# A nanobody interface on a bacterial heme-binding protein

The surface covered by the nanobody on its target, a bacterial heme-binding protein, combined a helical stretch, its flanking loops and nearby strands, with charged side chains lying beside hydrophobic patches. All structures and binding effects described here were computed, not measured, and may be mistaken.

Target sequence: MAIKINDFKQISLETVKEMCKAAEEKAKSISISIVFSAVDAGGNLMLLTRMENAFISSIDIAANKAFTALALKQGTHEVTPVIQPGASLYGLQLTNNCRISTFGGGLPIIVDDQVVGAIGVSGGTVEEDMSIAKYALDSINDV

Starting nanobody: QVQLQESGGGLVQAGGSLRLSCAASGNSFRINSYGWYRQAPGKEREFVAAIWWTGGTFYADSVKGRFTISRDNAKNTVYLQMNSLKPEDTAVYYCASSYPFYWGQGTQVTVSS

The two are predicted to dock like this:
Amino acid sequence: MAIKINDFKQISLETVKEMCKAAEEKAKSISISIVFSAVDAGGNLMLLTRMENAFISSIDIAANKAFTALALKQGTHEVTPVIQPGASLYGLQLTNNCRISTFGGGLPIIVDDQVVGAIGVSGGTVEEDMSIAKYALDSINDV
Amino acid sequence: QVQLQESGGGLVQAGGSLRLSCAASGNSFRINSYGWYRQAPGKEREFVAAIWWTGGTFYADSVKGRFTISRDNAKNTVYLQMNSLKPEDTAVYYCASSYPFYWGQGTQVTVSS
């Protein structure tokens, strides 16, 4: 009996760098400084950049948003309602060494129904972070 | 873009049941996640249930055991089966998509005592 293996896809570093550039351009256009983070399909860090003047706390937060989006295969905004007191996944944020981000700004990168990586943005309001993350994701969906 | 159309609301007596539907069109339904939220007059919109594209379902404690969220990928439709309805469930119910985030127009559910 042969060992069964699966194929899976990874995001390229080139594409991650393109997304980072888009994220920084969007952040500049709304006058905020961000940290951008991206992880590969295994959840390993591929890129983390901090714009000058971005909060130091956003380093960890952006990394955790990317990790969370990859690990749960969901935008981090989808986590918020399910981890409230009285919701199904209350307490999830205490798992994974407290790396589960519970607010928007992290998004999975999905190609052919497969998560190939994820990104995280931190530096503005939750709405601004999500807007920038979405803009970055949309920048690579133009085929 | 994503377009969401809710239906199935109405007036029902306490203890009764309704099934809400949310028809989705536009971007790929299968890889999107959906939720139901509700807003009673004078209150903030609150989470009711979610179904993630990976199959997980999640509920607010106030509806757990009474409501069931499901999806039919062949029909591009999300459902909320609401059983054992209470007057406190009276609200406008909104379907939402997560990718991109978008709200439907809402459907009124009124539970009479």

Residues are numbered sequentially along each chain, without an antibody numbering scheme, and all mutations were made in the binder.

## The aromatic contacts of CDR2 and CDR3

The first trial, F58L, replaced a CDR2 phenylalanine that rested against the target's Val82, Ser88 and Leu89. The prediction was that affinity would probably decrease. No reliable binding pose emerged, but leucine may have covered this largely hydrophobic patch less well than a flat ring.

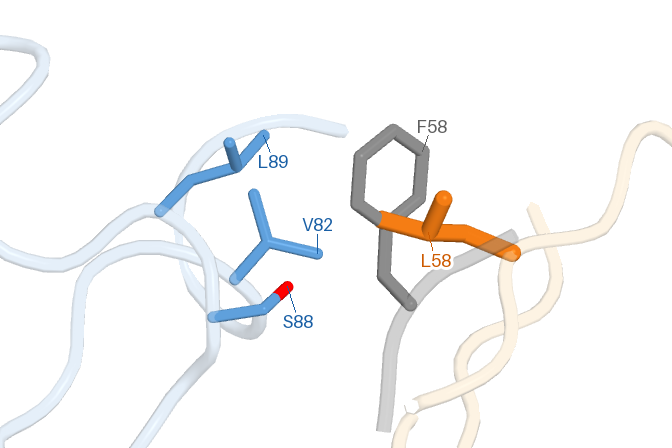
F58L beside target Val82, Ser88 and Leu89, with the old side chain in gray, the new one in orange and target residues in blue. The close-ups each come from a single predicted structure, whose polar contacts are dashed; the text counts only contacts that most of the models share.

F58N+Y99M altered the same ring along with the binder's Tyr99, which lay against target Leu107 and Leu137. In the model, this variant engaged the target less strongly than the running best, still the starting design. Its placement was uncertain, and the loss of either aromatic ring could have been responsible.

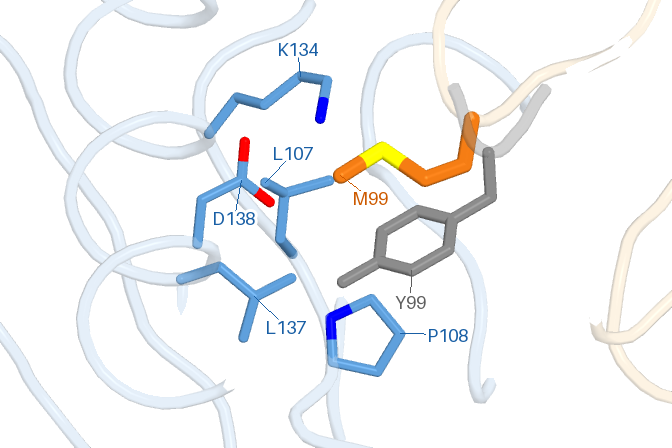
Y99M, laid onto the earlier design's pose, near target Leu107, Lys134 and Leu137.

R30S+Y99F removed the hydroxyl of that tyrosine and replaced Arg30 in CDR1, which formed a salt bridge with target Asp113. The pair was predicted to compromise affinity. The complex could not be modelled with confidence; serine's lack of charge was a plausible cause, although its effect was not separated from that of Y99F.

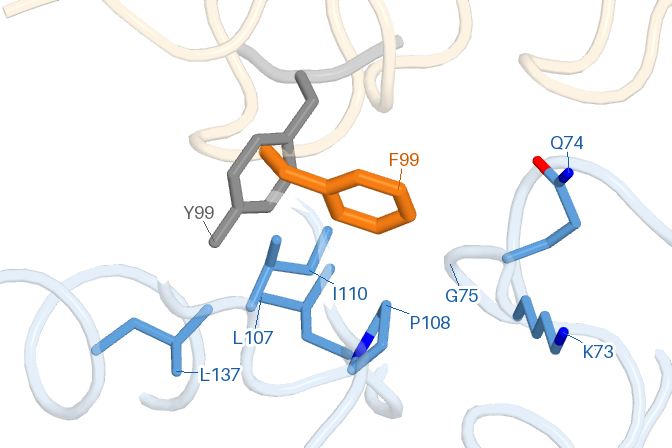
Y99F among target residues including Gln74, Leu107, Ile110 and Leu137.

Y59W changed a CDR2 residue whose backbone hydrogen-bonded to target Ser88. Applied to the starting design, it was predicted to benefit binding, and the variant became the running best. Trp59 kept the backbone bonds and also packed against Ser88, while the binder's Phe58 lost its contact with that serine. The larger indole probably added contact surface around an existing backbone pairing.

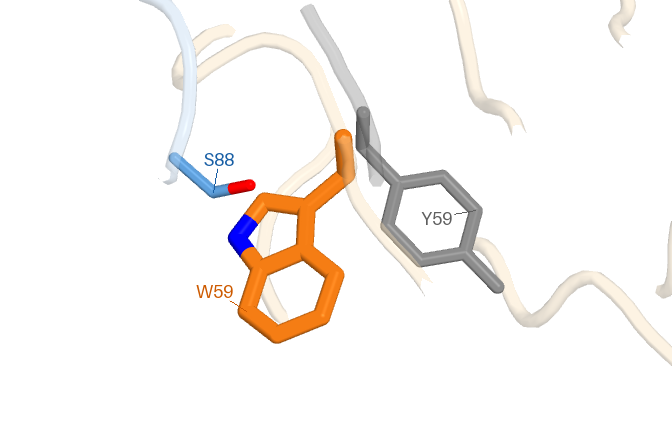
Y59W next to target Ser88.

## The polar contacts of CDR3 and CDR1

S98G+F101M changed CDR3, where Ser98 made a backbone hydrogen bond to target His77 and leaned on Glu78, and Phe101 had no lasting contact with the target. Binding was computed as likely to be better, and both mutations were carried forward. Gly98 only grazed His77 and Glu78, and Met101 found no stable partner, so the contacts did not explain the gain.

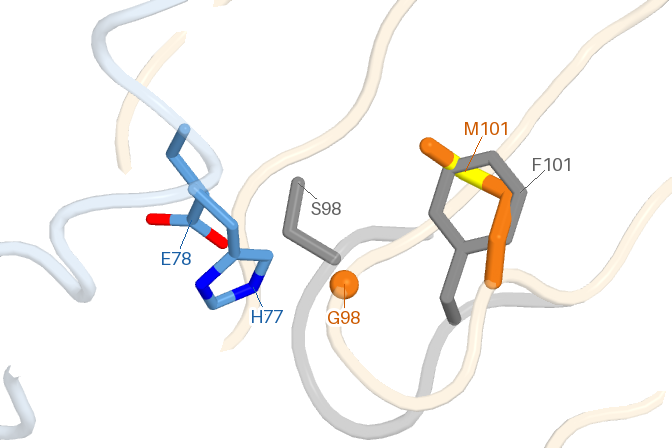
S98G+F101M with target His77 and Glu78.

R30Y+F58E replaced both the arginine paired with target Asp113 and the ring that now covered target Val82 and Leu89. Affinity was expected to fall sharply. No dependable pose was obtained, but tyrosine cannot form a salt bridge and a carboxylate is costly to bury against hydrocarbon, so either mutation could have contributed.

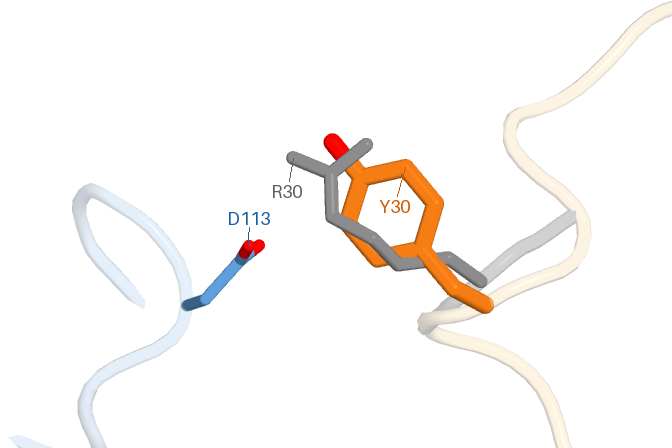
R30Y, laid onto the earlier design's pose, near target Asp113.

G56L+G98D added side chains at Gly56, which had no persistent target contact, and at Gly98, which brushed target His77 and Glu78. The modelled variant engaged the target more strongly than the running best and took its place. Asp98 formed a salt bridge with target Lys134, a hydrogen bond to His77 and a backbone hydrogen bond to Glu78, although it also sat near Glu78's negative charge. Leu56 acquired no regular partner.

The surrounding interface adjusted as well. The binder's Tyr37 reached target Pro81, its Trp52 traded contact with Val82 for Glu78, and its Tyr99 left His77 and gained a backbone bond to Glu78, while its Ser33 lost a hydrogen bond to that glutamate. The aspartate's polar network seemed the likelier source of the gain, but this trial did not isolate it.

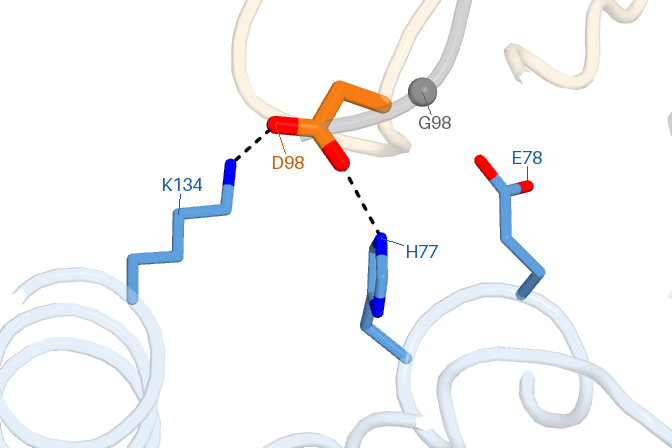
G98D with target His77, Glu78 and Lys134.

R30K+F58L retained a positive charge at the position facing target Asp113 and exchanged the ring on target Val82 and Leu89 for leucine. The mutations were predicted to compromise affinity severely. The binder had no well-defined placement. The result agreed with the earlier cost of F58L alone, though lysine may have added to it.

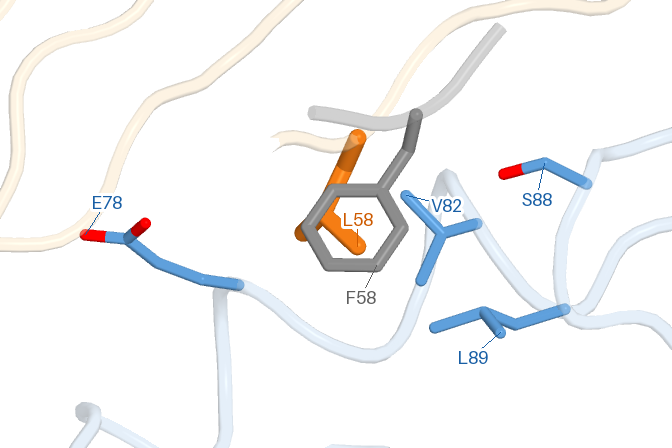
F58L with target Glu78, Val82, Ser88 and Leu89.

## The surface around target Glu78

W52M+D98Q removed a CDR2 tryptophan spanning target Leu72, Gln74, Glu78 and Val79, and neutralized the aspartate paired with target Lys134. Applied to the running best, the combination was predicted to be highly detrimental to binding. Without a trustworthy pose, the cause could only be inferred: loss of the broad indole, of the salt bridge, or of both.

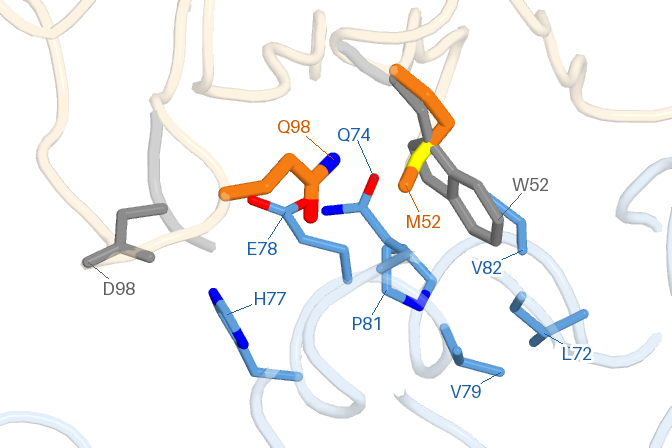
W52M+D98Q, laid onto the earlier design's pose, near target Leu72, Gln74, His77, Glu78 and Val79.

D98L changed only the aspartate that linked target His77, Glu78 and Lys134. The computed binding was much poorer. Leu98 lay against Glu78 with neither the salt bridge nor the hydrogen bonds. The binder's Tyr99 lost its backbone bond to Glu78 and shifted onto target Met130 and Lys134, and both it and the binder's Tyr37 left target Pro81. A restored bond from the binder's Ser33 to Glu78 did not compensate. This single mutation suggested that Asp98 both supplied polar contacts and helped position its neighbours.

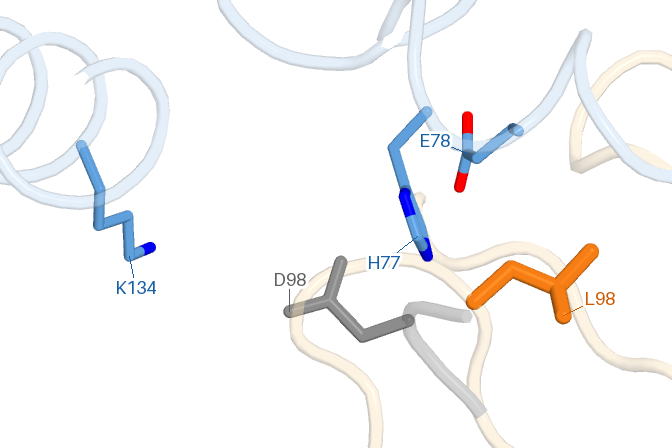
D98L with target His77, Glu78 and Lys134.

R30K+Y99H changed the partner of target Asp113 together with Tyr99, which in the running best touched target Thr80 and Pro81 and bonded to Glu78 through its backbone. Affinity was expected to decrease. Lys30 preserved the salt bridge, whereas His99 rested on Glu78 and Pro81 without the backbone bond or the Thr80 contact, and the binder's Tyr37 parted from Pro81. These losses pointed toward the smaller ring at position 99, without excluding an effect of lysine.

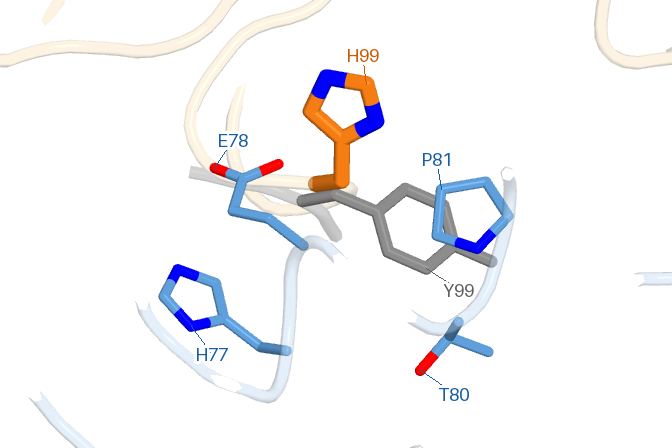
Y99H with target His77, Glu78, Thr80 and Pro81.

## The hydrophobic patches beneath CDR2

A50I+W53L enlarged an alanine that just reached target Val82 and replaced a tryptophan that covered target Ile110 and Val115 while hydrogen-bonding to the backbone of Lys73. In the prediction, the variant engaged the target less strongly than the running best did. Ile50 only skimmed target Glu78, Pro81 and Val82, and Leu53 settled against target Gln74 with a backbone hydrogen bond. The binder's Trp52 gained a bond to the Glu78 backbone, but its Arg30 salt bridge and Tyr99 backbone bond disappeared. Leucine probably lacked the indole's reach, although Ile50 may also have disturbed the fit.

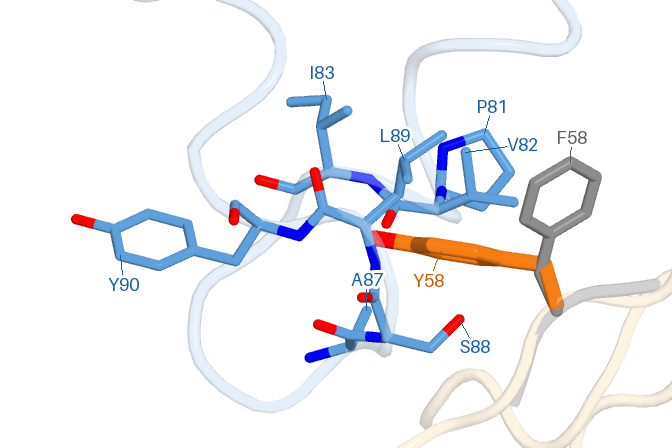
F58Y, from the following trial, laid onto the earlier design's pose near target Val82, Ser88 and Leu89.

R30F+F58Y, tried just before A50I+W53L on the same running best, removed the charge facing target Asp113 and added a hydroxyl to the ring on target Val82 and Leu89. The pair was predicted to compromise affinity greatly. No convincing pose was found, and the loss might have reflected the missing salt bridge, a poorly accommodated hydroxyl, or both.

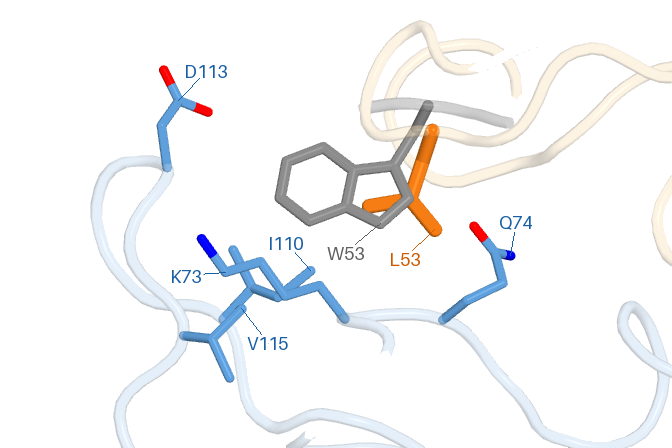
W53L with target Lys73, Gln74, Ile110, Asp113 and Val115.

S33E+F58M replaced a CDR1 serine that hydrogen-bonded to target Gln74 and touched Glu78, along with the phenylalanine on target Val82 and Leu89. These mutations were predicted to be very detrimental to binding. The nanobody adopted a different pose, in which Glu33 formed a hydrogen bond to target Ser131 and a salt bridge with Lys134, and Met58 lay against target Glu128 and Ser131. The new contacts apparently could not substitute for the original arrangement.

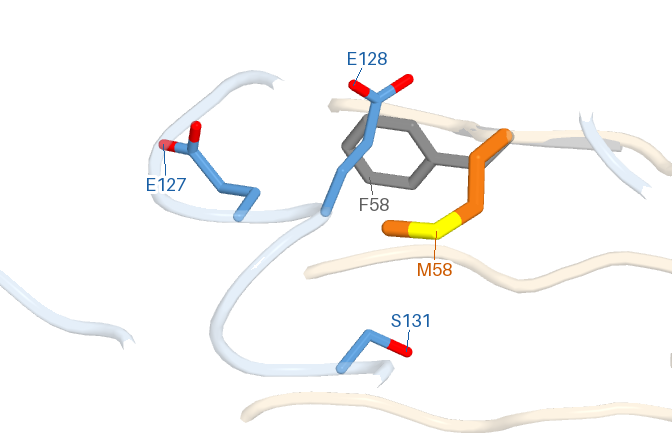
F58M, with the old binder laid onto the new pose, near target Glu127, Glu128 and Ser131.

F58W enlarged the ring that sat on target Val82 and Leu89. With this mutation, modelled binding was far poorer, and the pose was uncertain. Taken with F58L, the result suggested that the site suited phenylalanine's particular size and shape, and that hydrophobicity alone was insufficient.

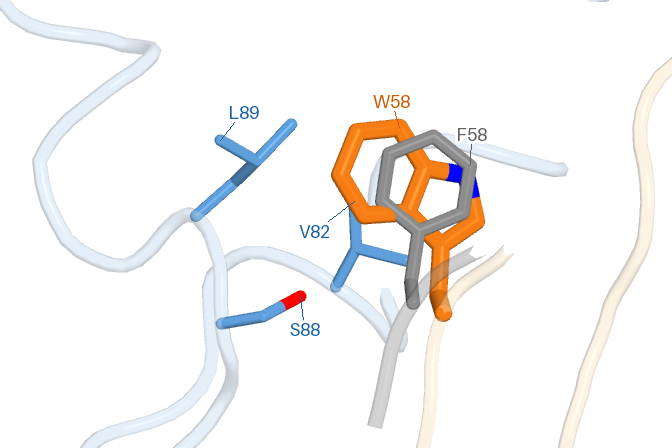
F58W with target Val82, Ser88 and Leu89.

## The interface as a whole

The best design carried G56L+Y59W+S98D+F101M relative to the start. It was predicted to bind far better than the starting nanobody, and its interface was modelled with confidence.

Final nanobody: QVQLQESGGGLVQAGGSLRLSCAASGNSFRINSYGWYRQAPGKEREFVAAIWWTGLTFWADSVKGRFTISRDNAKNTVYLQMNSLKPEDTAVYYCASDYPMYWGQGTQVTVSS

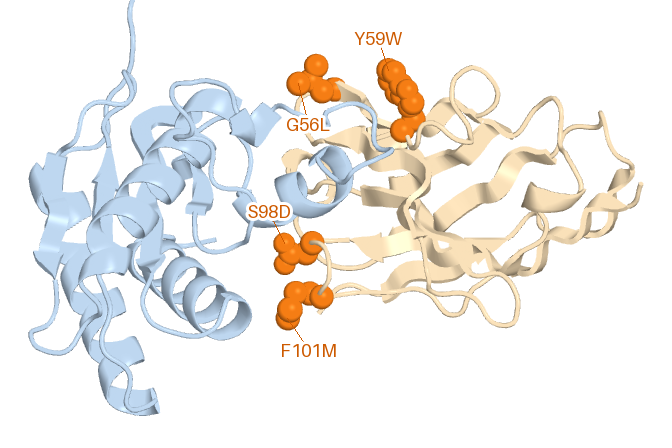
The final complex, with the target in pale blue, the binder in pale orange and the side chains that differ from the start as orange spheres.

The predictions favored a binder with an aromatic CDR2: Trp52 across target Leu72, Gln74, Glu78 and Val79, Trp53 over Ile110 and Val115, Phe58 on Val82 and Leu89, and Trp59 against Ser88. Backbone bonds from the binder's Trp59 and Asp61 held the target loop at Ser88 and Gly86. The favored charges were an aspartate at binder position 98, facing target His77 and Lys134, and a positive side chain at position 30, facing target Asp113. Single mutations supported Phe58, Trp59 and Asp98 most directly. Support for Arg30, Ser33, Trp52, Trp53 and Tyr99 came from paired mutations, and the separate contributions of Leu56 and Met101 remained unknown. The predictions argued against resizing Phe58 or exchanging Asp98 for a hydrophobic residue such as leucine and, more tentatively, against neutralizing position 30 or shrinking the aromatic side chains at positions 52, 53 and 99.